A binder for this site on the PilZ domain-containing protein from Desulfobulbaceae faced a mixed chemical problem. The target presented nonpolar and aromatic side chains, including Leu32, Tyr34, Met36, Ile67 and Val100, alongside the charged Glu102, Lys123 and Asp124. The task was to cover the oily surface while leaving the polar groups with suitable partners. All structures and outcomes here were computed, and none came from an experiment.

Target sequence: MIQNEMTDKKTEKCRRSSRRVNKQVKLSISKLQYPMTNVDVNVGYTSNVSETGLCFATDELFKNGAILQLVVELVGWQHYLRTTAAIIDVQTASKPLTAVAEVVWSKKMTDNEEKYAVGVQFKDIYEDDLQAFKKFLRRMLDKKS

Starting sequence of the 63-residue minibinder: NNNEEIYKKAIEILKNSKGSFKTPEEYLDGMIDLSDEEKKEVVEILAFFLPKEISEKILKEIQ

Modelled complex:
Amino acid sequence: MIQNEMTDKKTEKCRRSSRRVNKQVKLSISKLQYPMTNVDVNVGYTSNVSETGLCFATDELFKNGAILQLVVELVGWQHYLRTTAAIIDVQTASKPLTAVAEVVWSKKMTDNEEKYAVGVQFKDIYEDDLQAFKKFLRRMLDKKS
Amino acid sequence: NNNEEIYKKAIEILKNSKGSFKTPEEYLDGMIDLSDEEKKEVVEILAFFLPKEISEKILKEIQ
Repeated sequence: MIQNEMTDKKTEKCRRSSRRVNKQVKLSISKLQYPMTNVDVNVGYTSNVSETGLCFATDELFKNGAILQLVVELVGWQHYLRTTAAIIDVQTASKPLTAVAEVVWSKKMTDNEEKYAVGVQFKDIYEDDLQAFKKFLRRMLDKKS
Repeated sequence: NNNEEIYKKAIEILKNSKGSFKTPEEYLDGMIDLSDEEKKEVVEILAFFLPKEISEKILKEIQ
């Protein structure tokens, strides 16, 4: 009887969040604050991305629970956007991935005291963008297998 | 008129999501306990984060 072993394998796989792709791309970060005037935009670079979130490095420590707008300069995901055009125009081909996300952890990086690693969970992405992004990630992960 | 309470409500609404934007009706249901003035203040914060078409529809429903 190997049902317990197969069940444990499936449960372990289900408890993992989405698989991550190691990809270093530039992003812009705007924190929800009050008032929403003079919102500072921080810059960072991702270390990995997944269907449910990403990790990035930046110059600011964000509190757990902070709400961020992320503008991610990811290349290639735009290919999976639903469009009637046979060729993606330049503006669409350079469209960043925009997401609302929540900070789930943040910590000082050991190799650079002025840099912080930040993990976020996506809260909201445009539905069509989310579908294209998921297809992109799955394609990237399939190439690794 | 407590600005901190308006901010906390906006945070609560944005945290309560599962990966794609809600409908205007769903956002309004999350604000049912607020006055119309309070709803407008919360939506002004949310408009920074929400798609414009959604925030505009929410504002029309408050009128």

The binder met the target mainly through its first helix, the loop after it, and its third helix. Each step tested one mutation on the reference, meaning the best design so far.

With histidine in place of Ser17, in the binder's loop, the design was predicted to fall far short of the starting reference. Serine had hydrogen-bonded to the target's Asp124 and the backbone of its Lys123. The variant could not be placed reliably, so a poor fit of the larger ring was only a possible explanation.

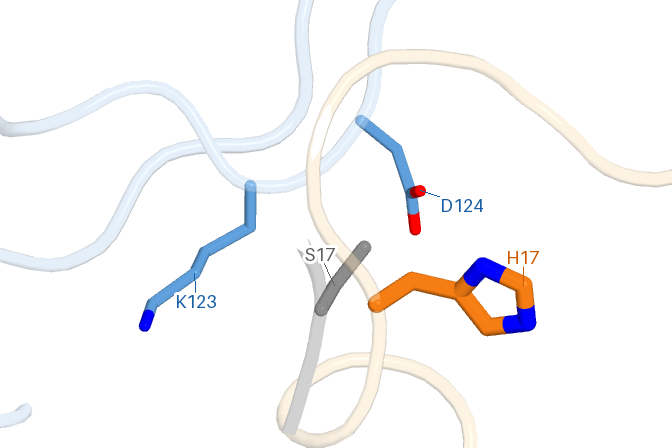
Histidine (orange) in place of Ser17 (gray), with target Lys123 and Asp124 in blue. Each close-up shows one of several predicted models, with close polar atoms joined by dashes; the description keeps to bonds found in a majority of the models.

Against the reference, alanine in place of Gly19 likely tied on predicted binding. This loop glycine had made backbone hydrogen bonds with target Lys123 and Ile125, whereas alanine only grazed the surface. New hydrogen bonds from binder Lys15, Ser17 and Ser20 may have compensated. Glycine stayed.

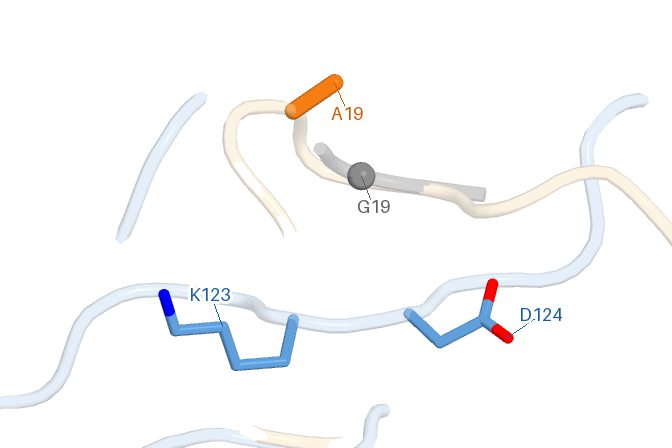
Alanine in place of Gly19, with target Lys123 and Asp124.

According to the prediction, arginine in place of Lys18 made the binder no better or worse at holding the target. Both positively charged side chains merely brushed target Lys123 from the loop, so probably little was at stake. Lysine was retained.

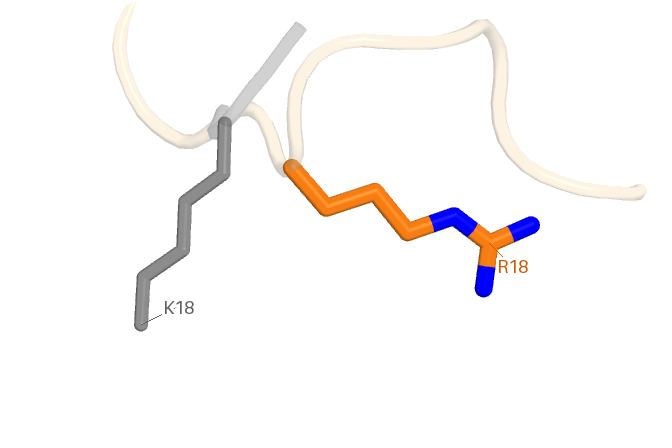
Arginine in place of Lys18, with no target residue near enough to draw.

Serine in place of Asn3 was expected to leave the binder far less able to bind. At the start of the first helix, asparagine had rested against target Tyr34 and hydrogen-bonded to it. Serine may have been too short to do the same, but no dependable complex emerged to show this.

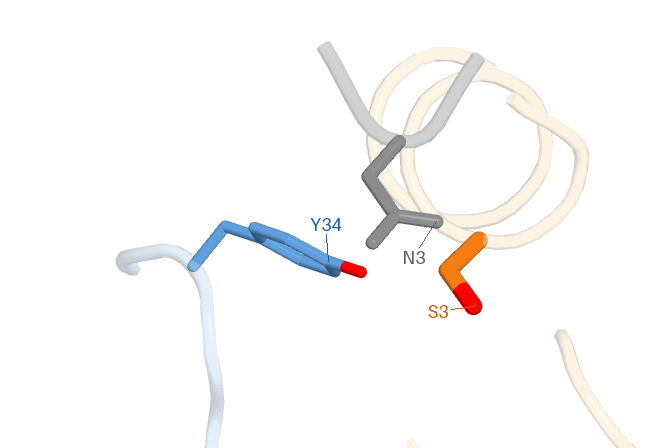
Serine in place of Asn3, with target Tyr34.

With leucine included in place of Ile45, the design was predicted to outbind the reference by a wide margin. From the third helix, isoleucine had touched target Leu32 and Tyr34; leucine kept both and also reached Met36. Binder Ile6 settled against target Tyr34 as well. Leucine and isoleucine are isomers, but leucine branches farther from the backbone, which plausibly fitted this nonpolar patch better. The variant became the reference.

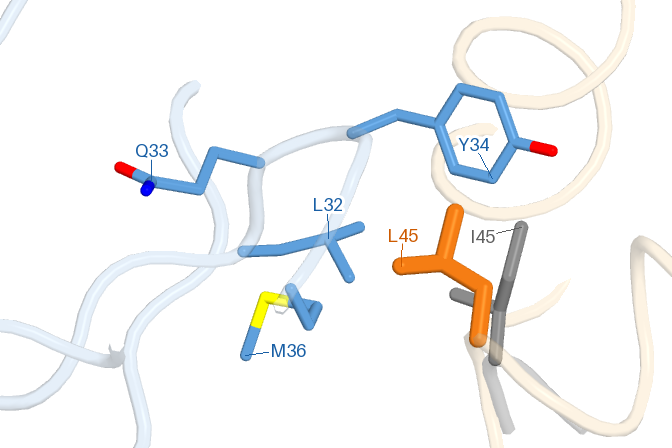
Leucine in place of Ile45, with target Leu32, Gln33, Tyr34 and Met36.

From what the model said, lysine in place of Phe48 likely enhanced binding. Both residues lay against target Met36 from the third helix, so that contact did not explain the gain. Elsewhere, binder Leu14 reached target Leu32, and binder Ser17 and Phe49 gained hydrogen bonds to target Asp124 and Gln69, respectively. Lysine's hydrocarbon stem may have supplied the packing while its charged tip faced water. The new reference carried both Leu45 and Lys48.

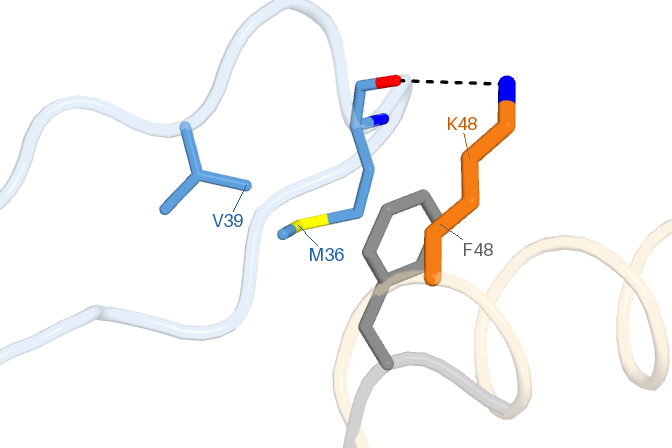
Lysine in place of Phe48, with target Met36 and Val39.

With tryptophan in place of Ile11, the binder was computed to underperform the reference severely. Isoleucine had nestled from the first helix against target Leu32 and Ile67. The bulky indole perhaps found no room there, although the variant's placement was too uncertain to tell.

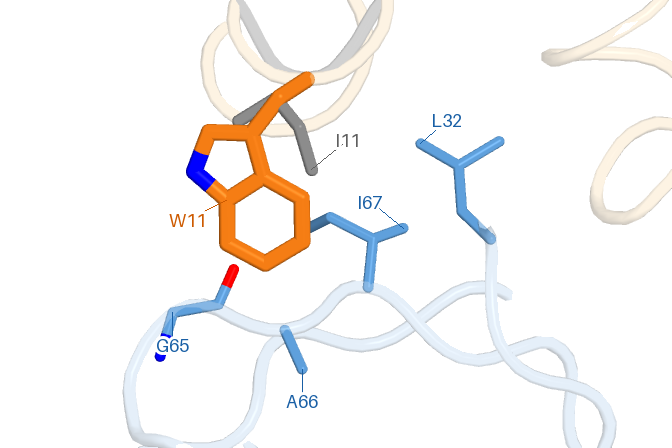
Tryptophan in place of Ile11, laid onto the earlier design's pose, with target Leu32, Gly65, Ala66 and Ile67.

Against the reference, glycine in place of Ser20 likely lost heavily on predicted binding. This loop serine had leaned on target Glu127, and the variant yielded no trustworthy arrangement. Glycine removes the side chain and frees the backbone, either of which might have unsettled the loop.

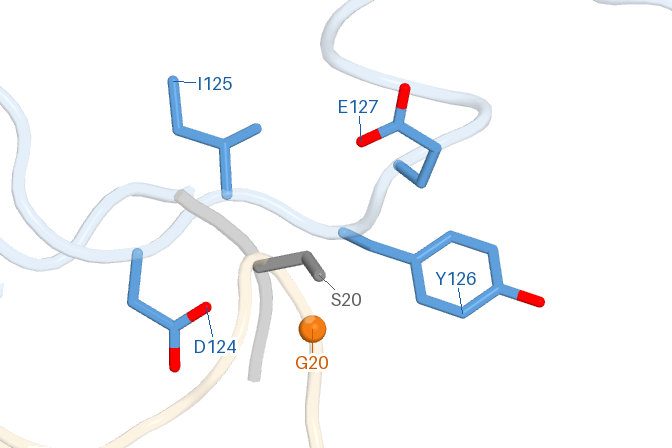
Glycine in place of Ser20, with target Asp124, Ile125, Tyr126 and Glu127.

The next step put histidine in place of Ser17 again, now on the updated reference, and by the prediction it made the binder much worse at holding the target. Like serine, histidine hydrogen-bonded to target Lys123 and Asp124, so its own contacts did not explain the drop. However, binder Ile6, Ile11 and Leu14 each lost packing, suggesting that accommodating the ring shifted the first helix.

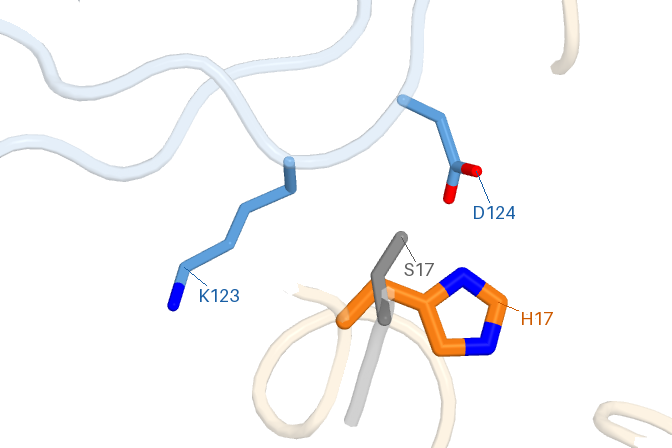
Histidine in place of Ser17, with target Lys123 and Asp124.

Tyrosine in place of Phe49 was expected to leave the binder much less able to bind. From the third helix, phenylalanine had contacted target Lys31, Leu32, Met36, Ile67, Leu68, Gln69 and Val100. Tyrosine kept the backbone hydrogen bond to Gln69 but packed only against Lys31, Leu32 and Met36. Its hydroxyl, needing space and a polar partner, probably suited this largely nonpolar spot poorly.

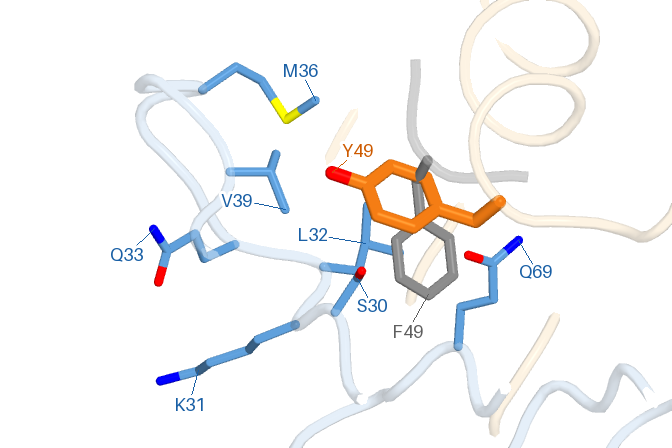
Tyrosine in place of Phe49, with target residues including Lys31, Leu32, Met36 and Gln69.

As long as serine stood in place of Phe21, the binder was predicted to trail far behind the reference. This loop phenylalanine had covered target Val100, Asp124, Ile125 and Tyr126. Serine instead hydrogen-bonded to Asp124 and the Ile125 backbone, which apparently could not repay the loss of the ring's broad packing.

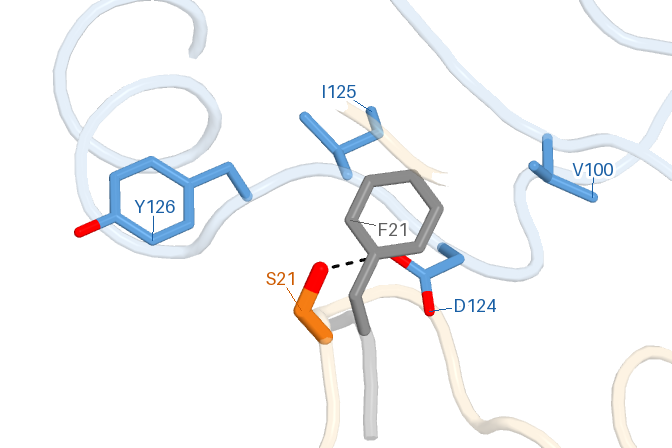
Serine in place of Phe21, with target Val100, Asp124, Ile125 and Tyr126.

In the model, glutamine in place of Tyr7 likely diminished binding sharply. On the first helix, tyrosine had lain across target Leu32, Gln33 and Tyr34. Glutamine added a hydrogen bond to the Tyr34 backbone but let go of Leu32. Here too, aromatic packing seemed worth more than a new polar contact.

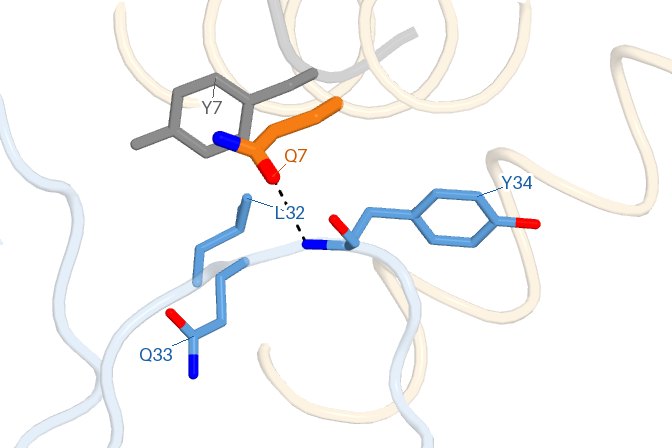
Glutamine in place of Tyr7, with target Leu32, Gln33 and Tyr34.

With leucine in place of Phe21, the binder fell far below the reference in computed binding. Of the ring's target partners, leucine retained only Ile125, and binder Gly19 lost its backbone hydrogen bond to target Lys123. Taken with the serine result, this suggested that the position needed the size and flat shape of the ring as well as its oiliness.

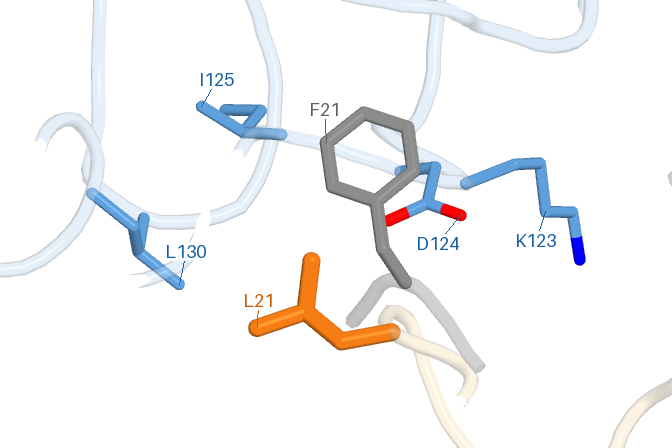
Leucine in place of Phe21, with the old binder laid onto the new pose beside target Lys123, Asp124, Ile125 and Leu130.

Against the reference, phenylalanine in place of Leu45 likely lost by a large margin on modelled binding. The ring still touched target Leu32, Tyr34 and Met36, but binder Ile6, Ile11 and Leu14 each gave up packing. Extra bulk on the third helix may have held the first helix away from the target.

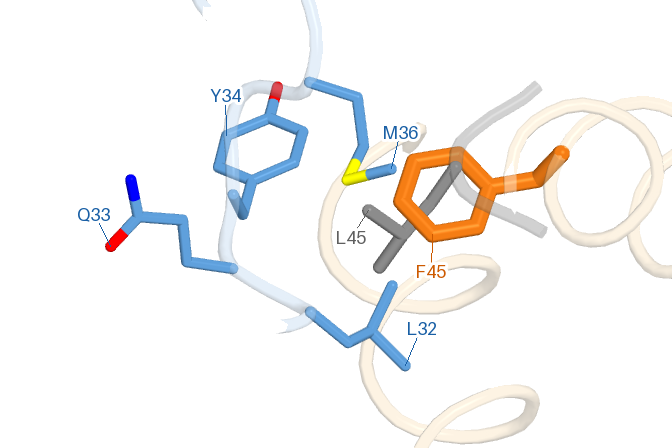
Phenylalanine in place of Leu45, with target Leu32, Gln33, Tyr34 and Met36.

According to the prediction, isoleucine in place of Phe49 made the binder worse at holding the target. It kept target Lys31, Leu32 and the backbone hydrogen bond to Gln69, but no longer reached Met36, Ile67, Leu68 or Val100. The penalty was milder than tyrosine's, perhaps because isoleucine, though short, brought no hydroxyl to accommodate.

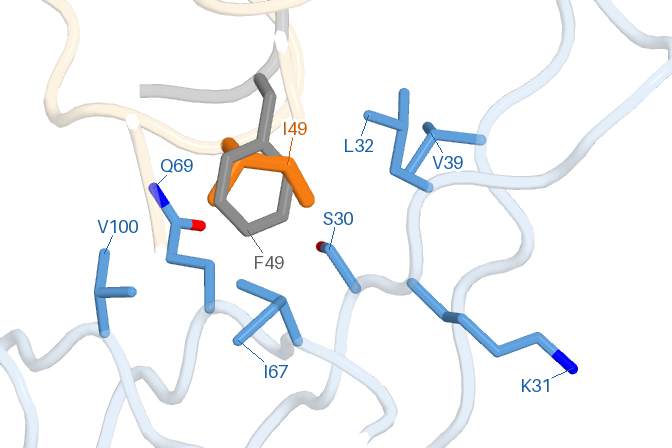
Isoleucine in place of Phe49, with target residues including Lys31, Leu32, Ile67, Gln69 and Val100.

Isoleucine in place of Ala10 was expected to leave the binder less able to bind. Either residue only skimmed target Leu32 from the first helix, so the added bulk bought no real packing there. It may instead have nudged its neighbours, since binder Ile6 came off target Tyr34 and binder Leu14 came off target Leu32.

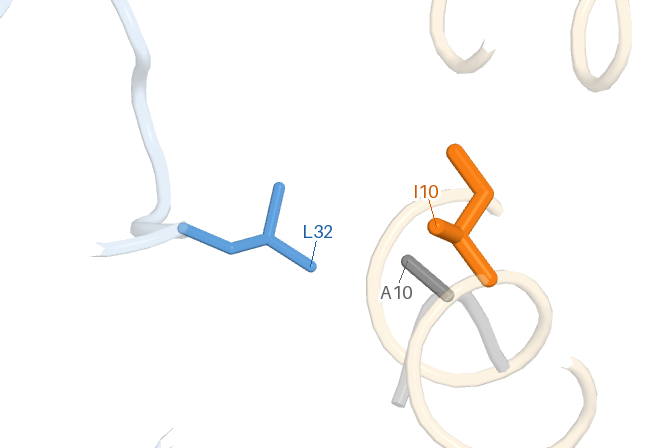
Isoleucine in place of Ala10, with target Leu32.

As long as it carried glutamate in place of Lys48, the binder was predicted to underperform the reference. The position gained a backbone hydrogen bond to target Gln69 but lost the packing on Met36 that both lysine and phenylalanine had supplied. The shorter hydrocarbon stem or the reversed charge could have been responsible; this step did not separate them.

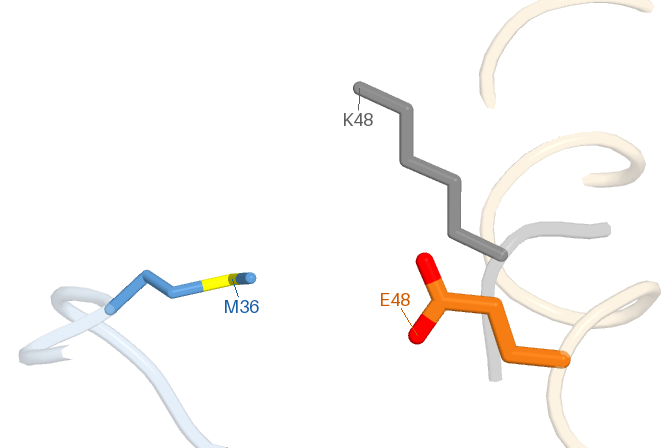
Glutamate in place of Lys48, with target Met36.

From what the model said, valine in place of Leu45 likely diminished binding. Leucine had spanned target Leu32, Tyr34 and Met36, while valine scarcely reached Leu32. Valine branches next to the backbone like isoleucine and is smaller still, so it probably lacked the reach for this patch.

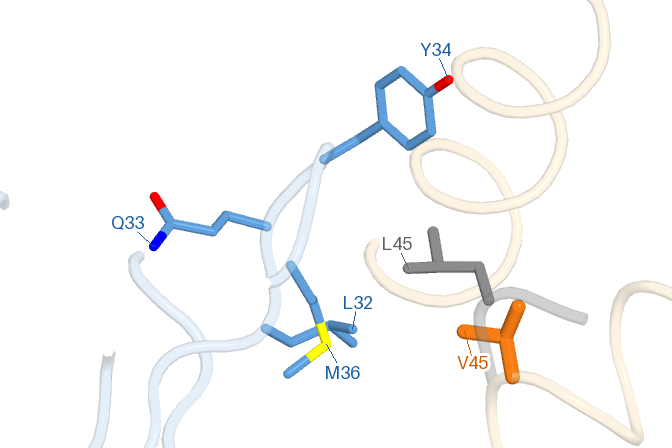
Valine in place of Leu45, with target Leu32, Gln33, Tyr34 and Met36.

The best design overall carried leucine in place of Ile45 and lysine in place of Phe48. It was predicted to bind far better than the start, and its interface was modelled with confidence.

Final sequence: NNNEEIYKKAIEILKNSKGSFKTPEEYLDGMIDLSDEEKKEVVELLAKFLPKEISEKILKEIQ

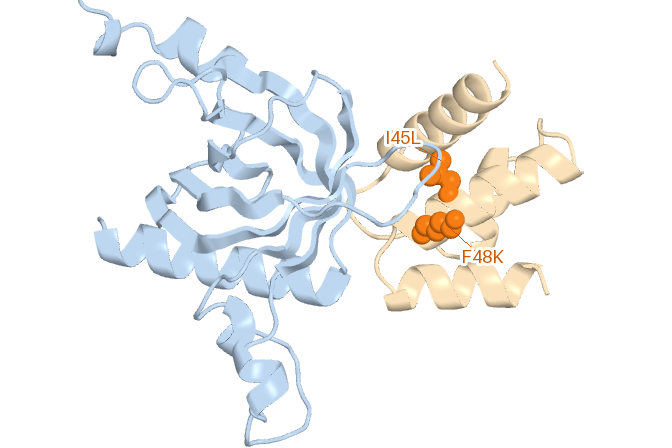
The whole final complex, with the target pale blue, the binder pale orange, and the side chains that differ from the start as orange spheres.

For this target, the predictions favored closely fitted packing around its Leu32, Tyr34, Met36, Ile67 and Val100. On the binder's third helix, that meant leucine at 45, phenylalanine at 49, and lysine at 48, where a long stem could rest on target Met36. On the first helix, they favored keeping an amide at Asn3, an aromatic ring at Tyr7, a small side chain at Ala10 and a compact aliphatic one at Ile11. In the loop, they favored serines at 17 and 20 and the ring of Phe21, while arginine at 18 and alanine at 19 were tolerated. They weighed against extra bulk at binder positions 10, 11, 17 and 45, smaller side chains at 3, 20, 21, 45 and 49, glutamate at 48, a hydroxyl on the ring at 49, and trading aromatic packing for hydrogen bonds at 7 or 21.